Editing a minibinder against a Sporomusaceae glycerophosphodiester phosphodiesterase

A phenylalanine on one strand of the target, a glycerophosphodiester phosphodiesterase from Sporomusaceae, meets side chains from three different strands of a 71-residue minibinder. Every structure here is modeled, and every verdict on binding is a prediction drawn from the modeled interface rather than a measurement.

Target sequence: MFLNRIIISSFYHPSLCKIKELDNRFKTGVLFDSRPVDVLSLIKQTNADYLHPHWHYLDSEWIKSACEAGIGVNSYTINTPEEFAFANKLSLNGIFSDYPDRWLKG

Starting binder: MSIPRYYVMRALLYDKDGEPLDEPVAILALSPDAKREIARFFEARGLKVDLKTLTARPANRALIPIEALLS

Here is the predicted structure of the unmutated complex.
Amino acid sequence: MFLNRIIISSFYHPSLCKIKELDNRFKTGVLFDSRPVDVLSLIKQTNADYLHPHWHYLDSEWIKSACEAGIGVNSYTINTPEEFAFANKLSLNGIFSDYPDRWLKG
Amino acid sequence: MSIPRYYVMRALLYDKDGEPLDEPVAILALSPDAKREIARFFEARGLKVDLKTLTARPANRALIPIEALLS
Repeated sequence: MFLNRIIISSFYHPSLCKIKELDNRFKTGVLFDSRPVDVLSLIKQTNADYLHPHWHYLDSEWIKSACEAGIGVNSYTINTPEEFAFANKLSLNGIFSDYPDRWLKG
Repeated sequence: MSIPRYYVMRALLYDKDGEPLDEPVAILALSPDAKREIARFFEARGLKVDLKTLTARPANRALIPIEALLS
């Protein structure tokens, strides 16, 4: 199904709500460049499938909570070996990179 | 063997009345050539997609799932 081949992501979280209302089979991700007091509230407010934080705000405790709730975490932007080493210690669903070939296996 | 990755595109979306959503969205897609398919899927669901906002620079930015990163 084509919907499983795309993810819609936005810093403007109300748009994610509109997309989910239109068809809840759309996969959505919440982009953010901040540390909310309760990160999972972003999911409850939008019915999104992913959290898309800036890597600076990654924290093993809330990432673990997201994983336990079935929420994938994809972090941006991982461009240096140091950033990759940091992100790779965490239970992420994936990473955004401007240099994807640096991190791909194979 | 092709390892899956999502290519990052930007799009402005419009509702069925022609009113734009407030901001462009990121569309993460497994194929860089899927623009017409993306437009058709949104239109079938009541949204019009304007993909003209995508840059022409060689865009290497991608979302890489964790299974593609395993050694």

That phenylalanine is F96, and its binder partners are V8, L28 and L63. The binder's second strand pairs with the backbone of target I7 and S9, its third pairs with target I95 and S97, and its first helix rests against target F2 and F26. Each variant is made from, and compared with, the parent sequence, meaning the best design so far.

What does L30D/N60G do? Both are binder loop positions: L30 lies against target R5 and shares a backbone hydrogen bond with it, while N60 only grazes target S97, D98 and P100.

Prediction: The pair is predicted to improve binding and enters the parent sequence. D30 keeps the old contacts and adds a salt bridge to target R5, while G60 stays peripheral. Charge pairing is a plausible reason, though neither edit is tested alone.

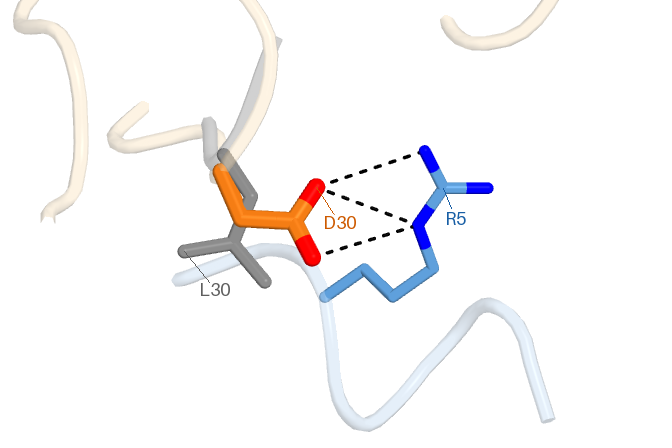
L30D beside target R5, with the old side chain gray, the new one orange and target residues blue. Here and below, any dashes link polar atoms that lie close in one sampled model; the text goes by what most predictions agree on, which may be fewer bonds.

How does A62W/E67D fare? In the binder's third strand, A62 pairs with target S97 and touches P100; loop residue E67 makes a backbone hydrogen bond with target K105.

Prediction: This variant is less likely to bind, by the model. W62 reaches no new partner despite its bulk, and D67 has no steady target contact. The lost bond may account for the decline.

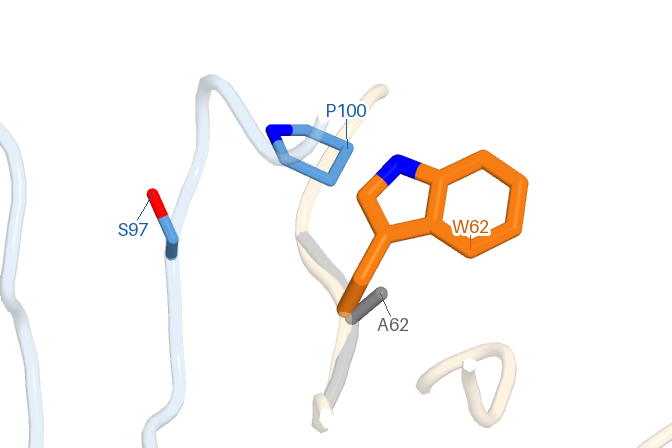
A62W with target S97 and P100.

What about R61P? Binder R61, in the loop before the third strand, hydrogen-bonds to target T77 and forms a salt bridge with D98.

Prediction: The edit is predicted to destabilize the complex. Proline merely brushes target S97 and D98, and binder V8 loses target F96. In this parent sequence, nothing appears to compensate for the missing arginine contacts.

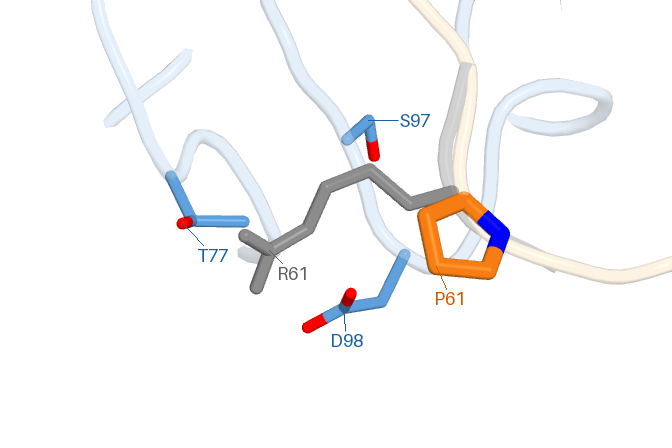
R61P near target T77, S97 and D98.

What follows from D22E/F41L? Binder loop residue D22 hydrogen-bonds to target Y12 and pairs its charge with K18. In the binder helix, F41 sits against target F2, L3, I6 and F26.

Prediction: The combination is predicted to be neutral, and the parent sequence stays. L41 reaches the same hydrophobic residues, suggesting that an aromatic ring is dispensable here. E22 touches target Y12 without the former polar bonds, binder A34 gains target F2, and binder E37 loses a salt bridge to target R5, so opposing effects could cancel.

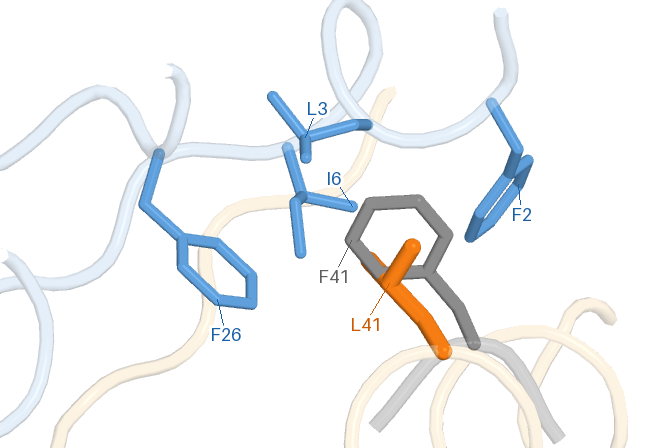
F41L among target F2, L3, I6 and F26.

What is the effect of A68W? A68, in the binder's tail, is joined to target K105 by a backbone hydrogen bond.

Prediction: Tryptophan is predicted to impair binding. The backbone bond survives and binder I3 gains target L104, but binder I64 loses target W103. The large ring may disturb the fit of the neighboring strand.

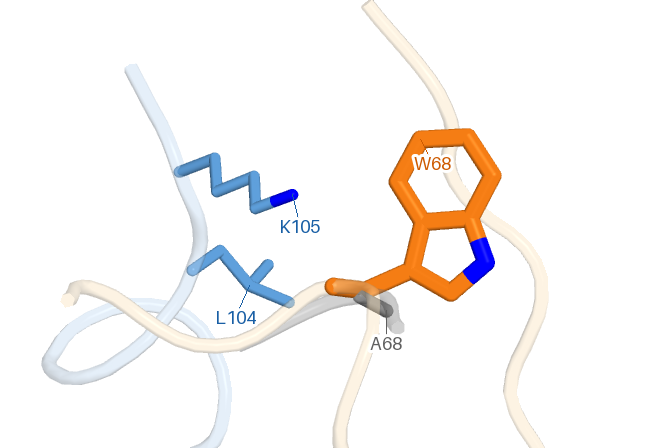
A68W alongside target L104 and K105.

How does L13M/I66S compare? Both lie in binder loops, where L13 skims target I19 and I66 leans on target N93 while bonding to its backbone.

Prediction: Together they are predicted to be deleterious. M13 remains marginal, and S66 hydrogen-bonds to the backbone of target L92, N93 and G94. Among other shifts, binder I64 loses target W103. New hydrogen bonds must repay the cost of displacing water, and these may fall short.

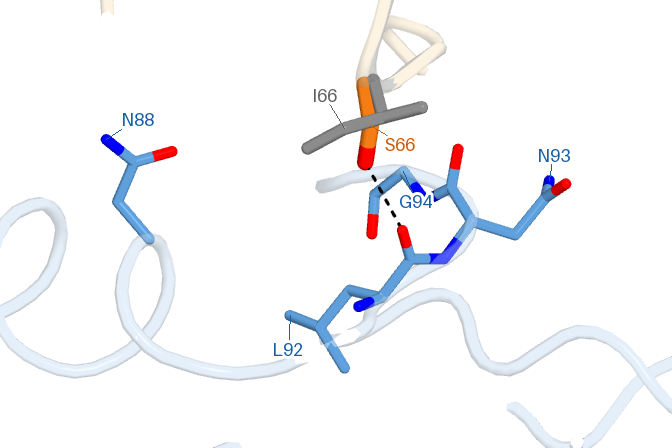
I66S with target N88, L92, N93 and G94.

What happens with A26L/L28P? In the binder's second strand, A26 pairs with target S9, while L28 pairs with target I7 and nestles against I7 and F96.

Prediction: Binding is predicted to be severely impaired. L26 takes over the former contacts of L28, and P28 ends up against target R5, as though the strand has slipped by two residues. Proline lacks the amide hydrogen used in strand pairing, making it a likely, though unproven, cause.

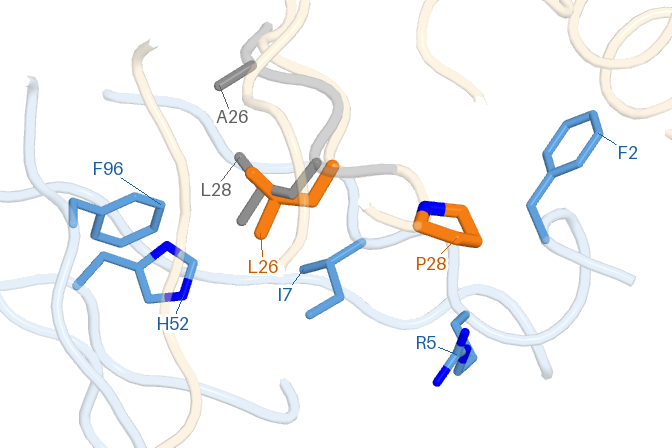
A26L/L28P, with the old binder laid onto the new pose, near target R5, I7 and F96.

What does F41E bring? It puts an acid in the binder helix where phenylalanine touches target F2, L3, I6 and F26.

Prediction: The edit is predicted to stabilize the complex and is carried forward. E41 retains only target F2 and L3, but binder A34, I38 and D22 gain contacts with target F2, I6 and S15, respectively. The helix may settle better, even though binder E37 loses its salt bridge to target R5. No salt bridge from E41 explains the gain.

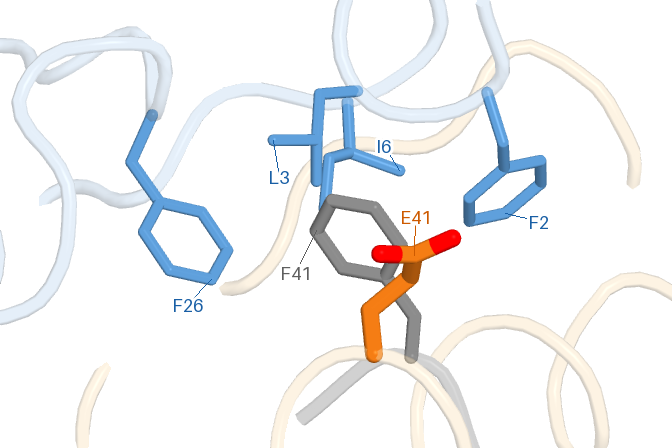
F41E facing target F2, L3, I6 and F26.

And E41R/G60A? Binder E41 touches target F2 and L3, while G60 lies at the fringe of target S97, D98 and P100.

Prediction: By the model, this variant is far less likely to bind. R41 keeps only target F2, which binder A34 and E37 both lose, and A60 remains peripheral. Reversing the charge may unseat the helix, but losing glycine's flexibility could also contribute.

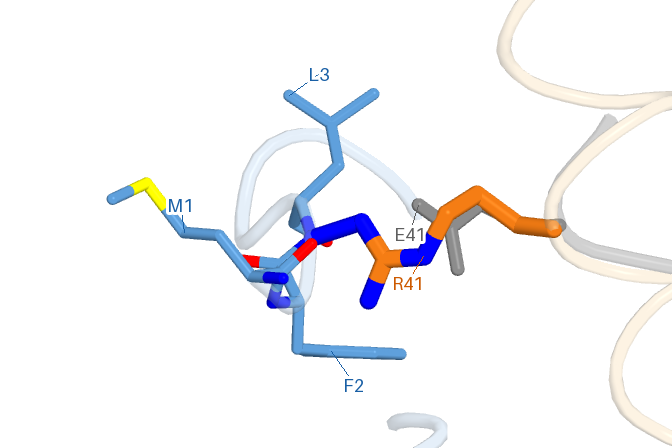
E41R beside target M1, F2 and L3.

What comes of D30P/L63K? Binder D30 holds target R5 by a backbone bond and a salt bridge, and L63, in the third strand, fits against target N74, G94, I95 and F96.

Prediction: These edits are predicted to destabilize the complex. The binder shifts, P30 touches target R5 without either bond, and K63 finds no steady partner. Both are plausible culprits, since proline cannot form the salt bridge and lysine brings charge to a largely nonpolar patch.

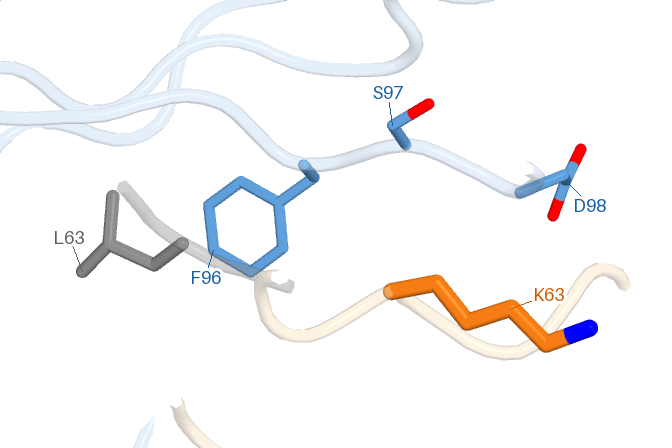
L63K, with the old binder laid onto the new pose, near target F96, S97 and D98.

How does the complex respond to Y6R/R61P? Y6, in the binder's first strand, rests on target I7, and R61 engages target T77 and D98.

Prediction: The variant is predicted to be deleterious. R6 forms a salt bridge with target D101 while binder R5 loses its own, so one charge pair replaces another. P61 lies against target T77, F96, S97 and D98, but binder V8 leaves F96. Reduced cover over target I7 and F96 may be the cost.

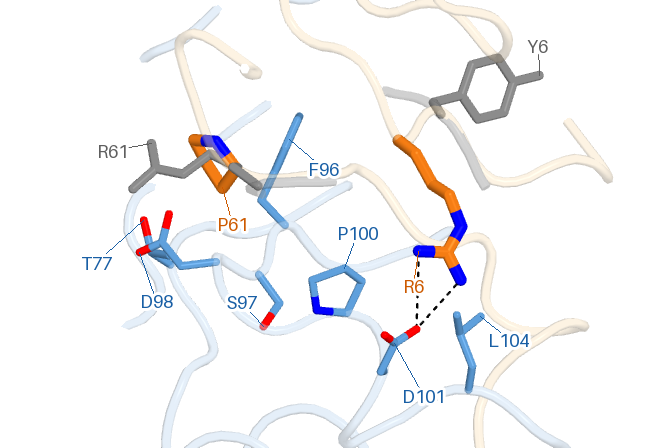
Y6R/R61P with target T77, F96, D98 and D101.

What results from I27V/F42Y? Binder I27, in the second strand, contacts target I8, and helix residue F42 contacts target I8 and F26.

Prediction: Though chemically modest, the pair is predicted to impair binding greatly. V27 loses target I8 and scarcely reaches I7, while Y42 keeps the old contacts and adds target I6. A shorter side chain and an added hydroxyl may both suit this hydrophobic cluster poorly; their effects are not separated.

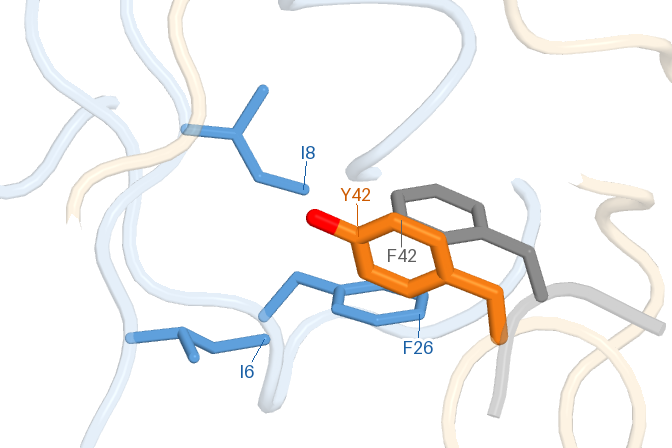
F42Y among target I6, I8 and F26.

What does L28Q change? Binder L28 bonds to the backbone of target I7, with its side chain against I7 and F96.

Prediction: This single edit is predicted to be strongly deleterious. Q28 keeps the backbone bond and touches target F96, but no longer nestles against I7. Binder Y6 and V8 also lose target I7 and F96, respectively. Leucine probably organizes a nonpolar cluster that strand pairing alone cannot maintain.

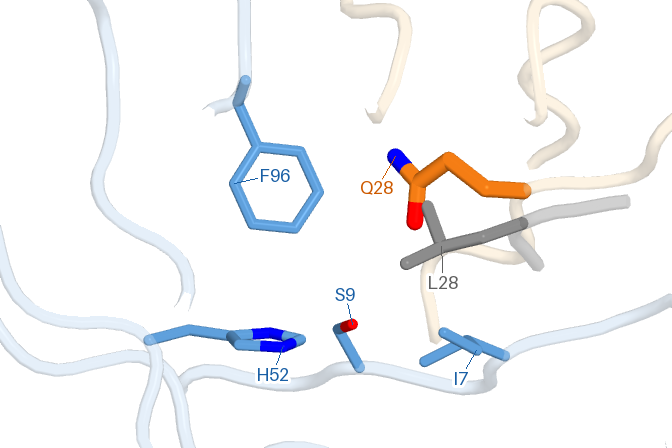
L28Q with target I7, S9, H52 and F96.

Where does G60L/L63I lead? Binder G60 has only glancing contacts, whereas L63 meets target N74, G94, I95 and F96.

Prediction: The model makes this variant much less likely to bind. L60 reaches target P100, but I63 retains only target N74 and F96, and binder I66 no longer leans on target N93. Isoleucine's branching near the backbone may fit badly, although replacing glycine could matter as well.

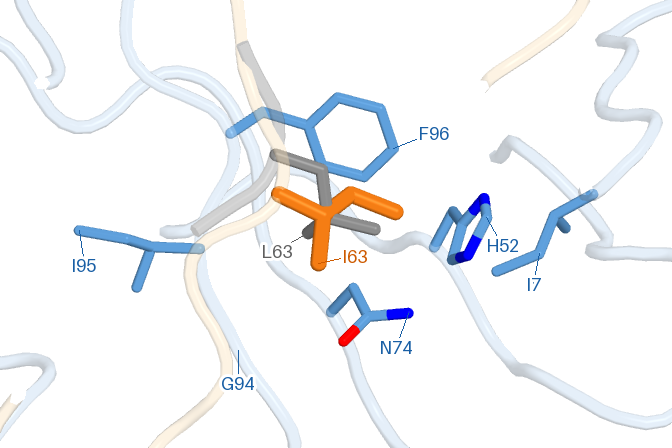
L63I near target N74, G94, I95 and F96.

What about R61P/A68N? Binder R61 bonds to target T77 and D98, and A68 to the backbone of target K105.

Prediction: The combination is predicted to be beneficial, and both edits join the parent sequence. P61 only grazes target S97 and D98, N68 keeps the backbone bond, and binder V8 loses target F96. These contacts do not explain the gain. R61P alone fares worse in an earlier parent sequence, but A68N is never tested alone and cannot simply take the credit.

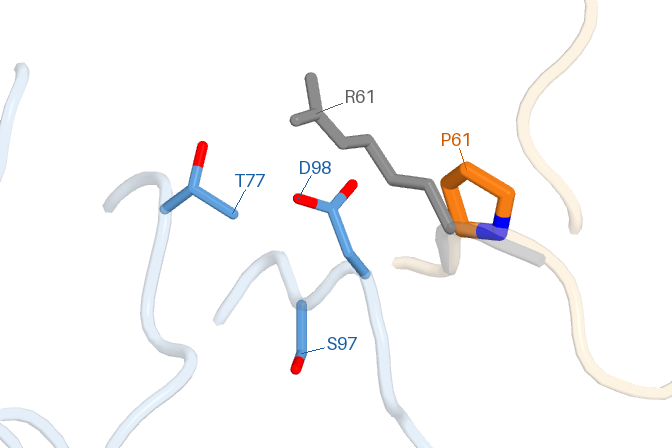
R61P beside target T77, S97 and D98.

How does A59P fare? Binder loop residue A59 makes only faint contact with target D98 and P100.

Prediction: Proline here is predicted to impair binding. It meets target L31, Y76 and F96 and makes a backbone hydrogen bond with T77, while binder L21 loses target K18. The new contacts may require a rearrangement that costs more than they return.

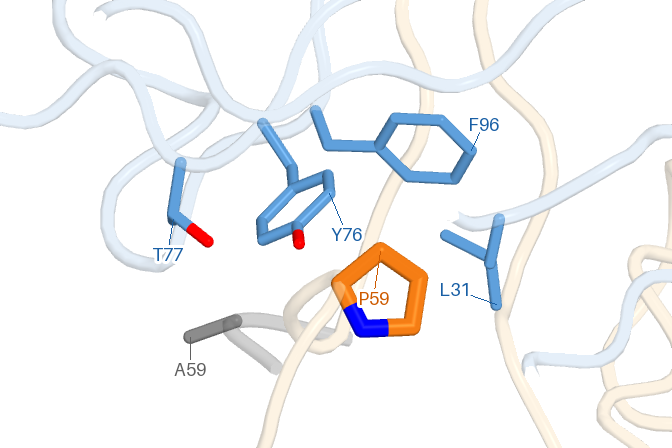
A59P, with the old binder laid onto the new pose, near target L31, Y76, T77 and F96.

What does A29V/A59V do? Binder A29, in the second strand, lightly brushes target R5 and I6, as A59 does target D98 and P100.

Prediction: The two valines are predicted to destabilize the complex. V29 gains target I6 and V59 gains target Y99, but binder I64 no longer sits snugly against target I95. Extra bulk at the margins may loosen a more central contact.

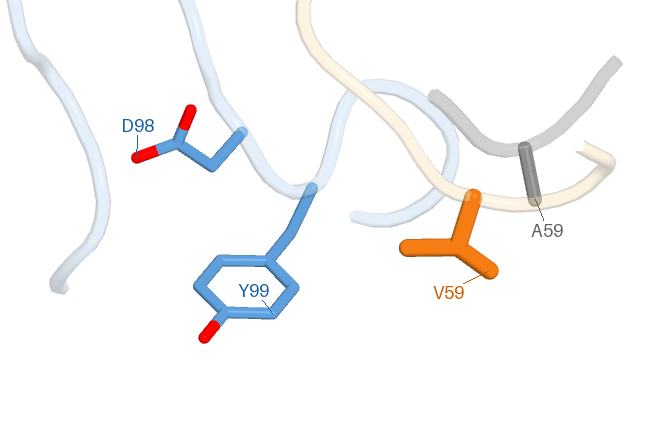
A59V next to target D98 and Y99.

The best design overall carries L30D/F41E/N60G/R61P/A68N. It is predicted to bind far better than the starting binder, and its interface is modeled with confidence.

Final binder: MSIPRYYVMRALLYDKDGEPLDEPVAILADSPDAKREIAREFEARGLKVDLKTLTARPAGPALIPIENLLS

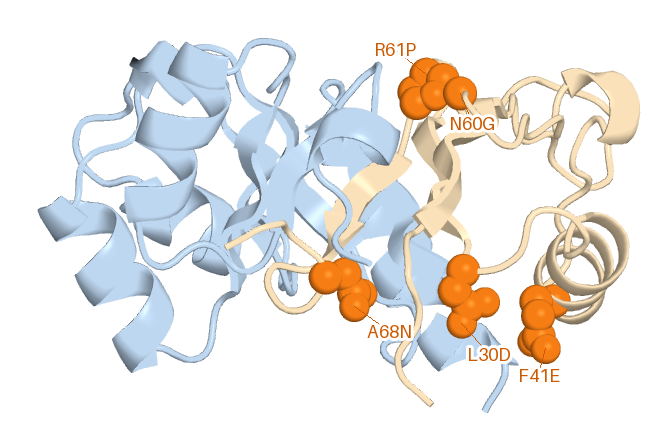
The final complex, with the target pale blue, the binder pale orange and side chains that differ from the start as orange spheres.

What does this target want from a binder? The predictions favor backbone pairing along two target strands, through binder positions 26 and 28 on one and 62 and 64 on the other, backed by well-fitted nonpolar side chains. Leucine at 28, against target I7 and F96, has the clearest support. Paired edits also suggest keeping binder I27 and F42 over target I8, and binder L63 beside target F96.

Around that core, the predictions favor glutamate at binder position 41. Aspartate at 30, facing target R5, is favored together with glycine at 60, and proline at 61 only in the variant with asparagine at 68. They argue against proline or polar side chains at the nonpolar strand anchors, tryptophan at 68, and proline or valine at 59, where added contacts come with losses elsewhere.